# Substitutions in a minibinder against DNA-3-methyladenine glycosylase I

The target was DNA-3-methyladenine glycosylase I from Kocuria.

Target sequence: MDTTETTPGDAFRAVLCGDGLRRCPWAPADPGTLAEHDHRWGDPPRDAAGWFEALCLEILQAGLARGALARRREGLEQALRGFDPVALAALTEDDVDDLVLDPRVIRNRVKLEALVHDARACAGLGAAQWEQLVADLRPEHPVAPRTALELPARSAAGGTLAGRLRQRGVVFVGPTTAHQVLLRTGVLPGHLAGCFRAGTGSAGSG

Starting binder: MSKEFEKAMEFLRKLAEINPEKAFRALLKLRKELKKKGEDNEETQEAIQDLFDAIREVVEKEMEKEEQ

Computed backbone of the complex, before any changes:
């Protein structure tokens, strides 16, 4: 046996970090990704803006390297009006012109226009209505995946959510993007078994 | 679906490969106009959403190339 402390399967399991906590193996890639993993990813949104934020982030993330948005999180939030659907719905073409030049955002005009359109489609949805879109997609007995290999890129639940959003006129959300929204919002369990975050959503006050 | 709608969608599908920004804006306008006319039914909604998906795929592929 090699004297290394790593076996072939460890790259896909929760890893022990220098602070003594175990985390999903992708979490320590950079400080922004670490902060997102530790404090936000997998937590239920508190309000309608949080639901819409999750949708926006996954639309923007599609086609980019993992972690690209986590490094830009604060600037994205500031530039995109806190992901408030009412404020985003009010953006004009001139505002989008300015955003396309703003280094804090993902400078793709079509995605930015899709976010503005989707803000208009979602501005009337309150937190209870967002919850109604996903309530029956929650597993009755959620089980944390043991390895990253057990996390599929798509799910039947993601397909169902994509269809529901499509019926409401939301654009740029396919089954893969919708599946990622369900992981990000904790509707589906995404933190790996052994990650310190894997128990927090089900354990209560922690 | 009307022949005029089908022709517009065929044009926009070709445009999406060349200029996805123009295709996206034109498709939003088309959907808005169909809704005003009361012609926004399940069949036209499905066709429009399929084209939004096609535009999305073009955009995501372009962004993947830029990451390389």
């Amino acid at each position: 046996m090699d004297t290394t402390e790593t076996t072939p399967g460890d790259a896909f399991r929760a890893v022990l970090c220098g602070d003594g906590l175990r985390r999903c193996p992708w979490a320590p890639a950079d400080p922004g990704t670490l902060a997102e993993h530790d404090h936000r990813w997998g937590d239920p949104p508190r309000d309608a803006a949080g639901w819409f934020e999750a949708l926006c982030l996954e639309i923007l993330q599609a086609g980019l390297a993992r972690g690209a948005l986590a490094r830009r999180r604060e600037g994205l939030e500031q530039a995109l009006r806190g992901f408030d659907p009412v404020a985003l719905a009010a953006l004009t073409e001139d505002d989008v012109d300015d955003l396309v030049l703003d280094p804090r955002v993902i400078r793709n005009r079509v995605k930015l226009e899709a976010l503005v359109h989707d803000a208009r489609a979602c501005a009337g949805l309150g937190a209870a209505q967002w919850e109604q879109l996903v309530a029956d997609l929650r597993p009755e007995h959620p089980v944390a995946p043991r390895t990253a290999l057990e996390l599929p890129a798509r799910s039947a639940a993601g397909g169902t959510l994509a269809g529901r959003l499509r019926q409401r006129g939301v654009v740029f959300v396919g089954p893969t993007t919708a599946h990622q929204v369900l992981l990000r919002t904790g509707v589906l369990p995404g933190h790996l078994a052994g990650c310190f975050r894997a128990g927090t959503g089900s354990a209560g006050s922690g | 679906m009307s022949k005029e709608f089908e022709k517009a969608m065929e044009f926009l599908r070709k445009l999406a490969e060349i200029n996805p920004e123009k295709a996206f804006r034109a498709l939003l306008k088309l959907r808005k106009e169909l809704k005003k006319k009361g012609e926004d039914n399940e069949e036209t909604q499905e066709a429009i959403q399929d084209l939004f998906d096609a535009i999305r795929e073009v955009v995501e592929k372009e962004m993947e190339k830029e990451e390389q």

None of these binders was made or tested, so all structures and binding effects are predictions.

## R25A and R56F

Binder Arg25, on helix 2, formed a salt bridge with target Glu113 but lay near the target's positively charged Arg109. On helix 3, Arg56 rested against target Phe172.

The variant ranked better than the starting design and became the parent. Ala25 made no stable contact, while Phe56 reached target Ile59 and Ala62 as well as Phe172. An aromatic ring probably suited that nonpolar patch, and removing Arg25 may have eased repulsion, but neither substitution was tried alone.

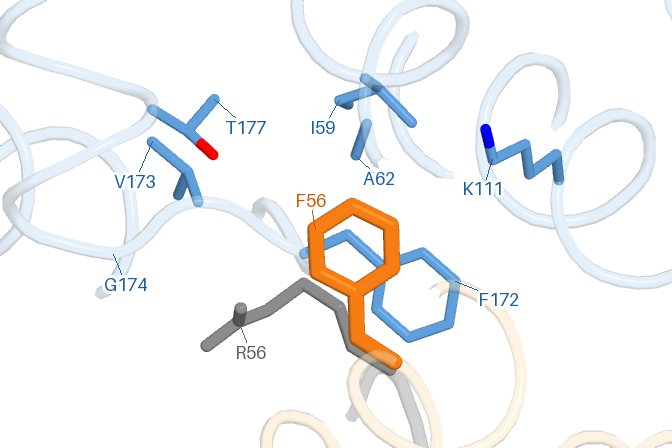
R56F near target Ile59, Ala62 and Phe172, with the old side chain gray, the new one orange and target residues blue. Here and below, any dashes link polar atoms that lie close in one sampled model; some don't hold up in repeat predictions, and the text doesn't count them.

## E62F

Binder Glu62, on helix 3, only grazed target Asn108. With phenylalanine there, predicted binding was reduced, and the parent was kept. The ring hardly engaged Asn108 either, and binder Phe52 lost contact with target Phe172. The larger hydrophobic group apparently found little to bury against.

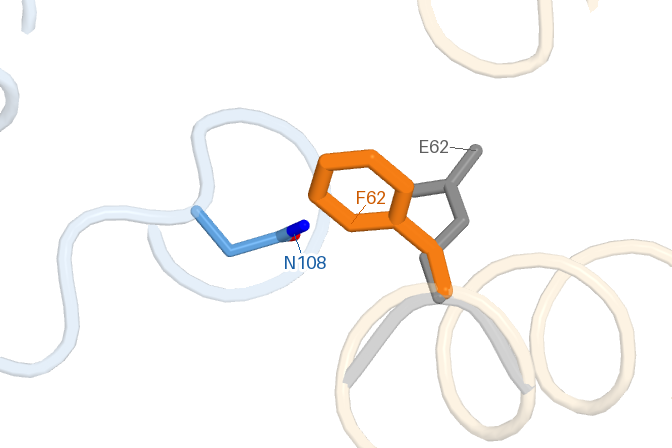
E62F beside target Asn108.

## M63Q

Binder Met63, late in helix 3, lay against target Gly63, Leu64 and Asn108. The modelled interface improved, and this variant became the parent.

Gln63 kept the packing on target Gly63 and Leu64 and added a hydrogen bond to target Lys111. Glutamine has roughly methionine's reach, with an amide oxygen that can accept a bond from lysine. That likely outweighed the backbone hydrogen bonding lost elsewhere.

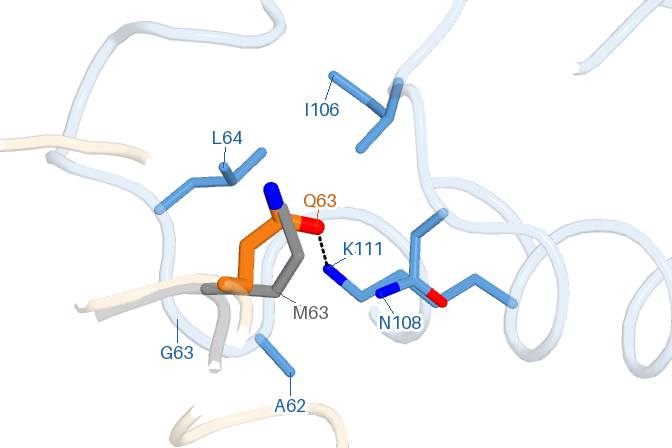
M63Q among target Gly63, Leu64, Asn108 and Lys111.

## E64A

Near the end of helix 3, binder Glu64 touched target Gly63. Predicted binding was essentially unchanged with alanine, which was not adopted. Ala64 still met that glycine and formed a backbone-to-backbone hydrogen bond with it, suggesting that the carboxylate had contributed little.

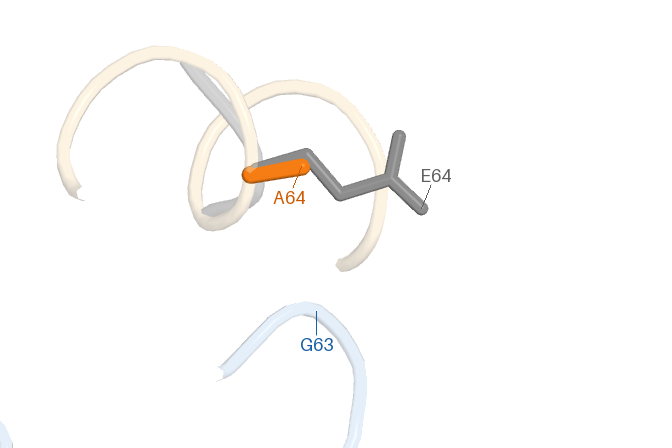
E64A next to target Gly63.

## E21S, F56N and E64Q

Binder Glu21, on helix 2, contacted target Arg109 and Val110. Phe56 covered target Ile59, Ala62 and Phe172, and Glu64 met target Gly63.

The variant ranked far worse and was dropped. Ser21 scarcely reached the target, Asn56 retained only the Phe172 contact, and Gln64 sat much as glutamate had. Lost packing at 21 and 56 was a plausible cause, though their shares could not be separated.

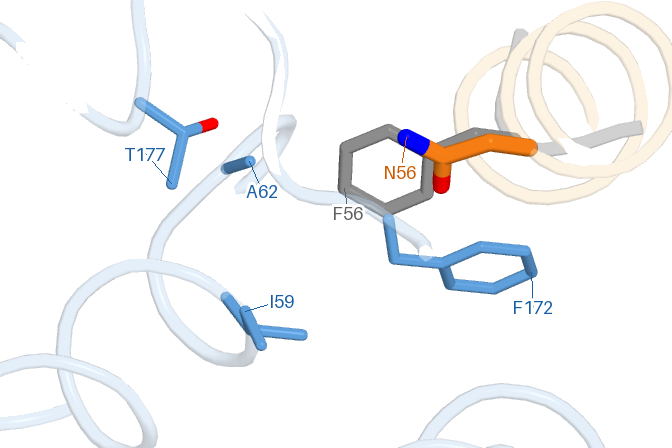
F56N facing target Ile59, Ala62 and Phe172.

## F52I, E62I and Q63M

Along binder helix 3, Phe52 sat on target Val171, Glu62 brushed target Asn108, and Gln63 hydrogen-bonded to target Lys111.

Predicted binding fell sharply, so the parent stayed. The variant could not be placed reliably, leaving its contacts unknown. It lacked both the ring at 52 and the amide at 63, and either loss could have mattered, as could the isoleucine at 62.

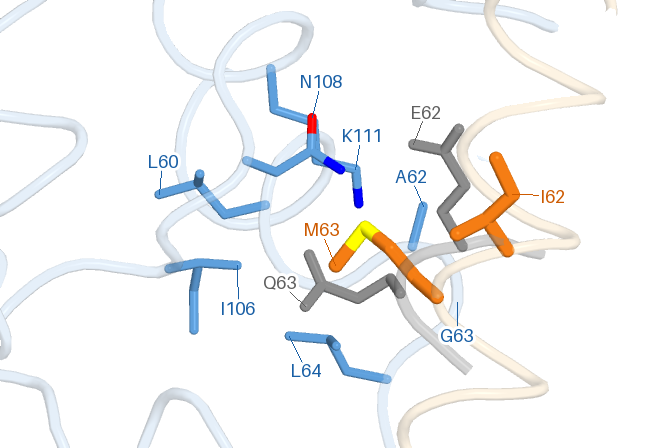
Q63M and E62I with target Leu64, Asn108 and Lys111.

## P20S

Binder Pro20, early in helix 2, made only glancing contact with target Val110. The serine variant ranked about the same and was not carried forward. Ser20 was just as marginal, consistent with a position at the rim of the interface.

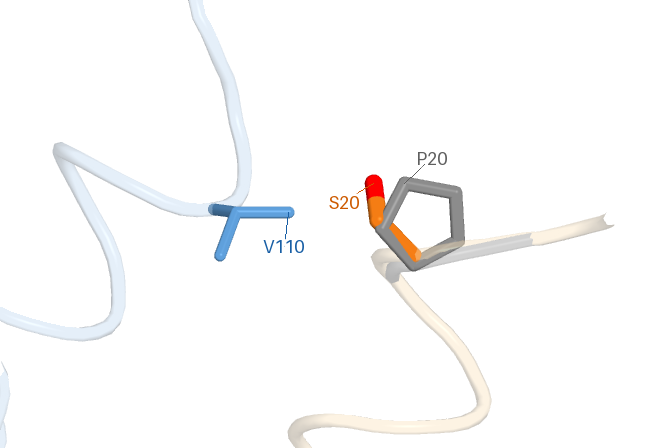
P20S near target Val110.

## L28F, Q49R and I55R

Binder Leu28, on helix 2, leaned on target His117. On helix 3, Gln49 contacted target Arg166 and Ile55 contacted target Phe172.

The modelled interface deteriorated badly, and the variant was discarded. No trustworthy pose emerged to explain why. On chemical grounds, Arg49 might have repelled target Arg166, Arg55 would have brought charge into a nonpolar contact, and Phe28 might have been too bulky.

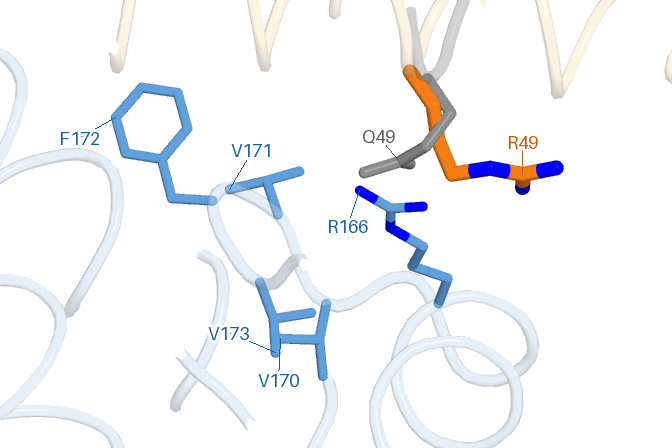
Q49R near target Arg166 and Val170, with the variant overlaid on the parent's pose.

## L28R and F52P

In the parent, Leu28 and Phe52 rested on target His117 and Val171, respectively. Replacing both greatly reduced predicted binding, and neither substitution was kept. The binder's placement became too uncertain to read contacts. Proline lacks a backbone NH and may have disrupted helix 3, while arginine replaced a compact hydrophobic side chain with a long, charged one.

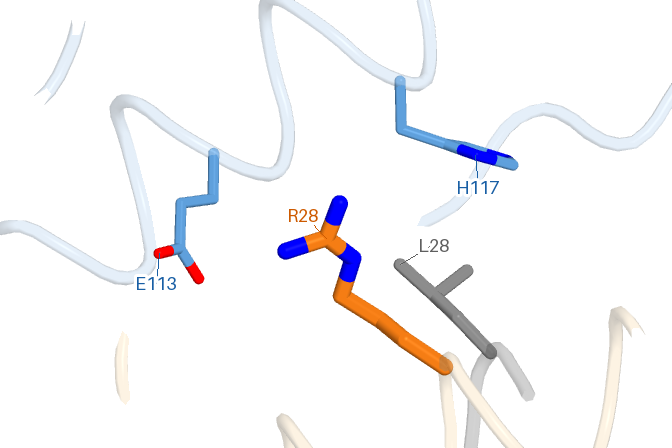
L28R near target Glu113 and His117, with the variant overlaid on the parent's pose.

## E21R, I55M and E62K

Binder Glu21 lay against target Arg109 and Val110, Ile55 met target Phe172, and Glu62 skimmed target Asn108. This combination ranked far below the parent and was set aside.

Arg21 gained a salt bridge to target Glu113 but left Val110 and put positive charge beside Arg109. Met55 kept its packing, and Lys62 had no lasting partner. Repulsion at 21 may have contributed, although the other substitutions could not be ruled out.

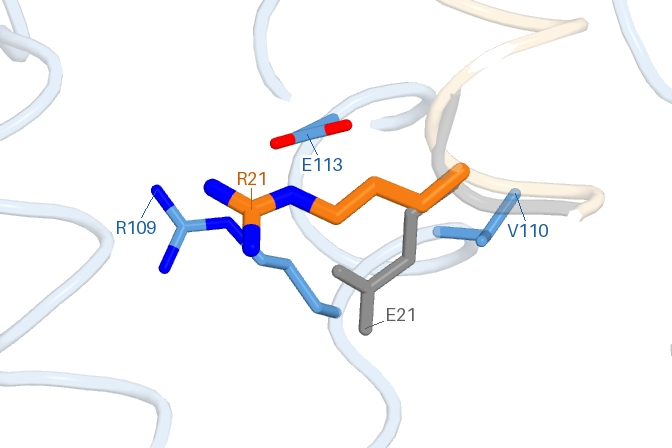
E21R among target Arg109, Val110 and Glu113.

## Q63I

Binder Gln63 contacted target Gly63 and Leu64 while hydrogen-bonding to Lys111. The modelled interface deteriorated with isoleucine, so glutamine stayed.

Ile63 touched all of those residues plus target Asn108, but its side chain could not form the hydrogen bond. Since methionine had also ranked below glutamine, a polar partner for the lysine seemed to matter more than extra nonpolar contact.

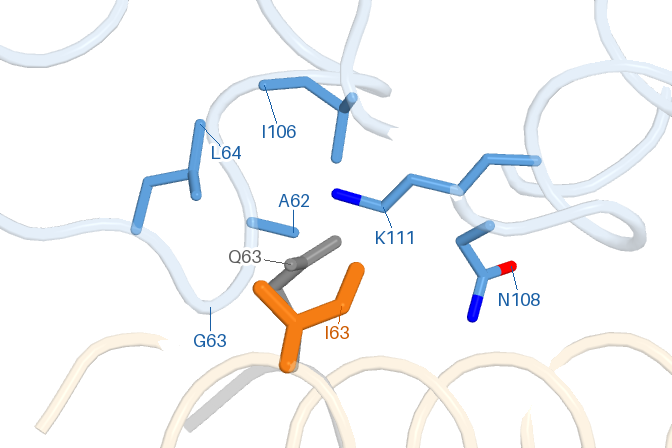
Q63I among target Gly63, Leu64, Asn108 and Lys111.

## R31S, F52R and F56M

Binder Arg31, on helix 2, hydrogen-bonded to target His117 and the Gly169 backbone. Phe52 covered target Val171, and Phe56 covered target Ile59, Ala62 and Phe172.

The variant ranked much worse and was rejected. It had no dependable binding geometry. Serine was probably too short to replace arginine's bonds, and both aromatic rings were gone, but the loss could not be assigned to one change.

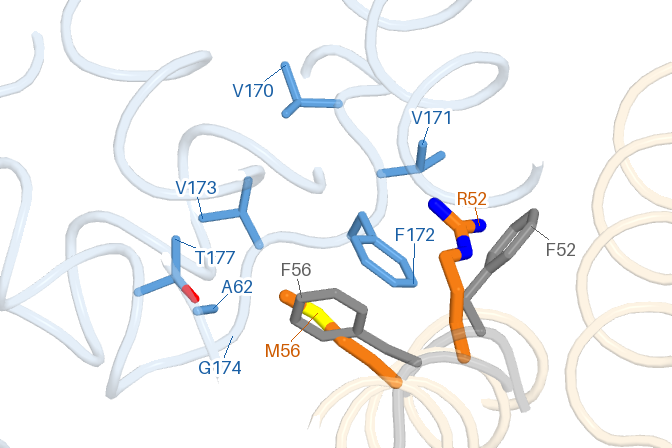
F56M and F52R with target Ala62, Val171 and Phe172.

## F52R

Here only binder Phe52, which lay on target Val171, was replaced. Predicted binding was greatly reduced, and the parent was retained.

The binder adopted a different pose, in which Arg52 merely brushed target Glu113. The nonpolar surface around Val171 presumably could not accommodate a buried charge. This substitution was thus enough for a large loss, though that did not show R31S or F56M to be harmless.

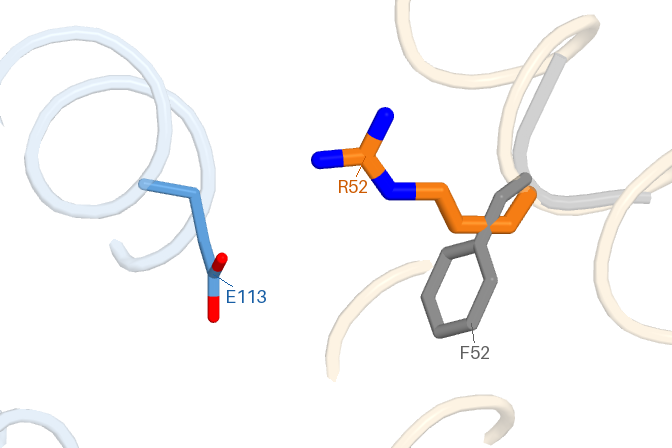
F52R near target Glu113, with the parent overlaid on the variant's pose.

## I55V, E60T and E66W

On binder helix 3, Ile55 touched target Phe172, Glu60 touched target Ala62, and Glu66 had no regular partner. The ranking hardly moved, and the parent stayed.

Val55 and Thr60 preserved the old contacts, while Trp66 reached target Arg107. Either these positions were tolerant or gains and losses cancelled.

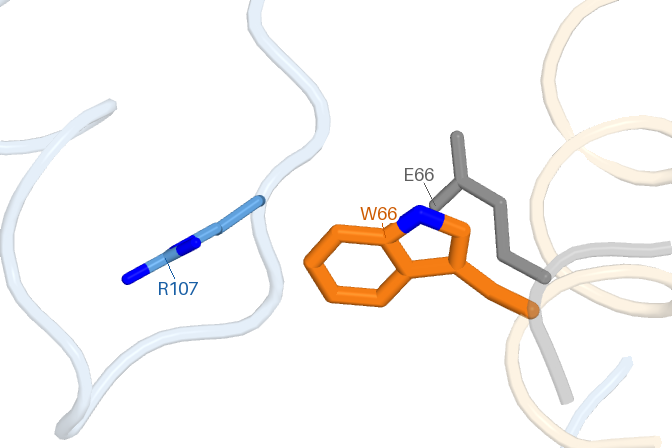
E66W beside target Arg107.

## E21L, A25H and Q49Y

Binder Glu21 contacted target Arg109 and Val110, Ala25 had no stable contact, and Gln49 rested against target Arg166. Predicted binding improved, and all three substitutions were kept.

Leu21 held the same contacts without a charge. His25 hydrogen-bonded to target Glu113 and, being mostly neutral, probably avoided the repulsion arginine had faced there. Tyr49 lay against target Arg166 and Gly169 and hydrogen-bonded to the Arg166 backbone, while binder Asp50 regained a salt bridge to that arginine. Any of these changes could have contributed.

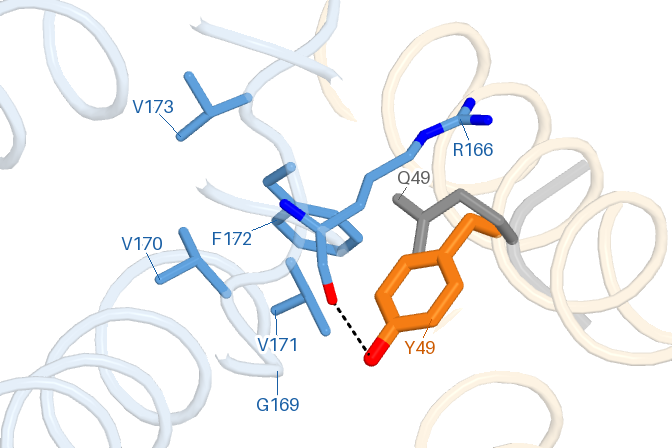
Q49Y with target Arg166, Gly169 and Val170.

## The final design and what the predictions favor

The last variant was the best overall. Carrying E21L, R25H, Q49Y, R56F and M63Q, it ranked far better than the start and had a confidently predicted interface.

Final binder: MSKEFEKAMEFLRKLAEINPLKAFHALLKLRKELKKKGEDNEETQEAIYDLFDAIFEVVEKEQEKEEQ

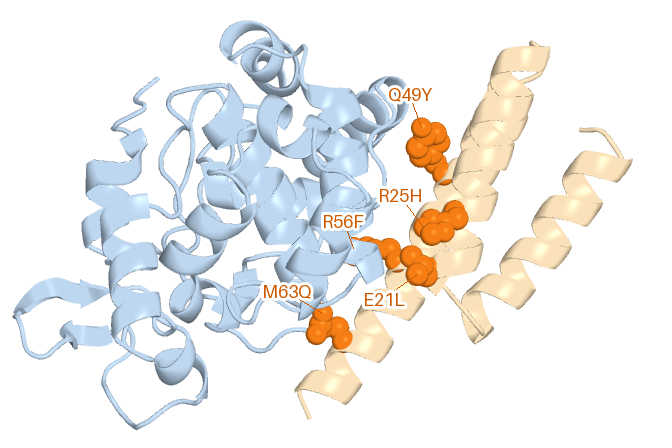
The final complex, with the target pale blue, the binder pale orange and side chains that differ from the start as orange spheres.

The predictions favor a hydrophobic center over target Val171 and Phe172, built from binder Phe24, Phe52 and Phe56 with an aliphatic residue at 55. The evidence is most direct for Phe52, whereas Phe24 was never varied.

Around that center, they favor matched polar groups, most clearly binder Gln63 for target Lys111. Less directly supported are His25 for target Glu113, Arg31 for target His117 and Gly169, and Tyr49, Asp50 and Asp53 for target Arg166. Leucines at binder positions 21 and 28 supply further packing, while 20 and 64 appear tolerant.

They disfavor arginine at binder position 52, methionine or isoleucine at 63, and phenylalanine at 62. Combined substitutions also suggest avoiding proline within helix 3, a small polar residue at 56, and positive charge beside target Arg109 or Arg166.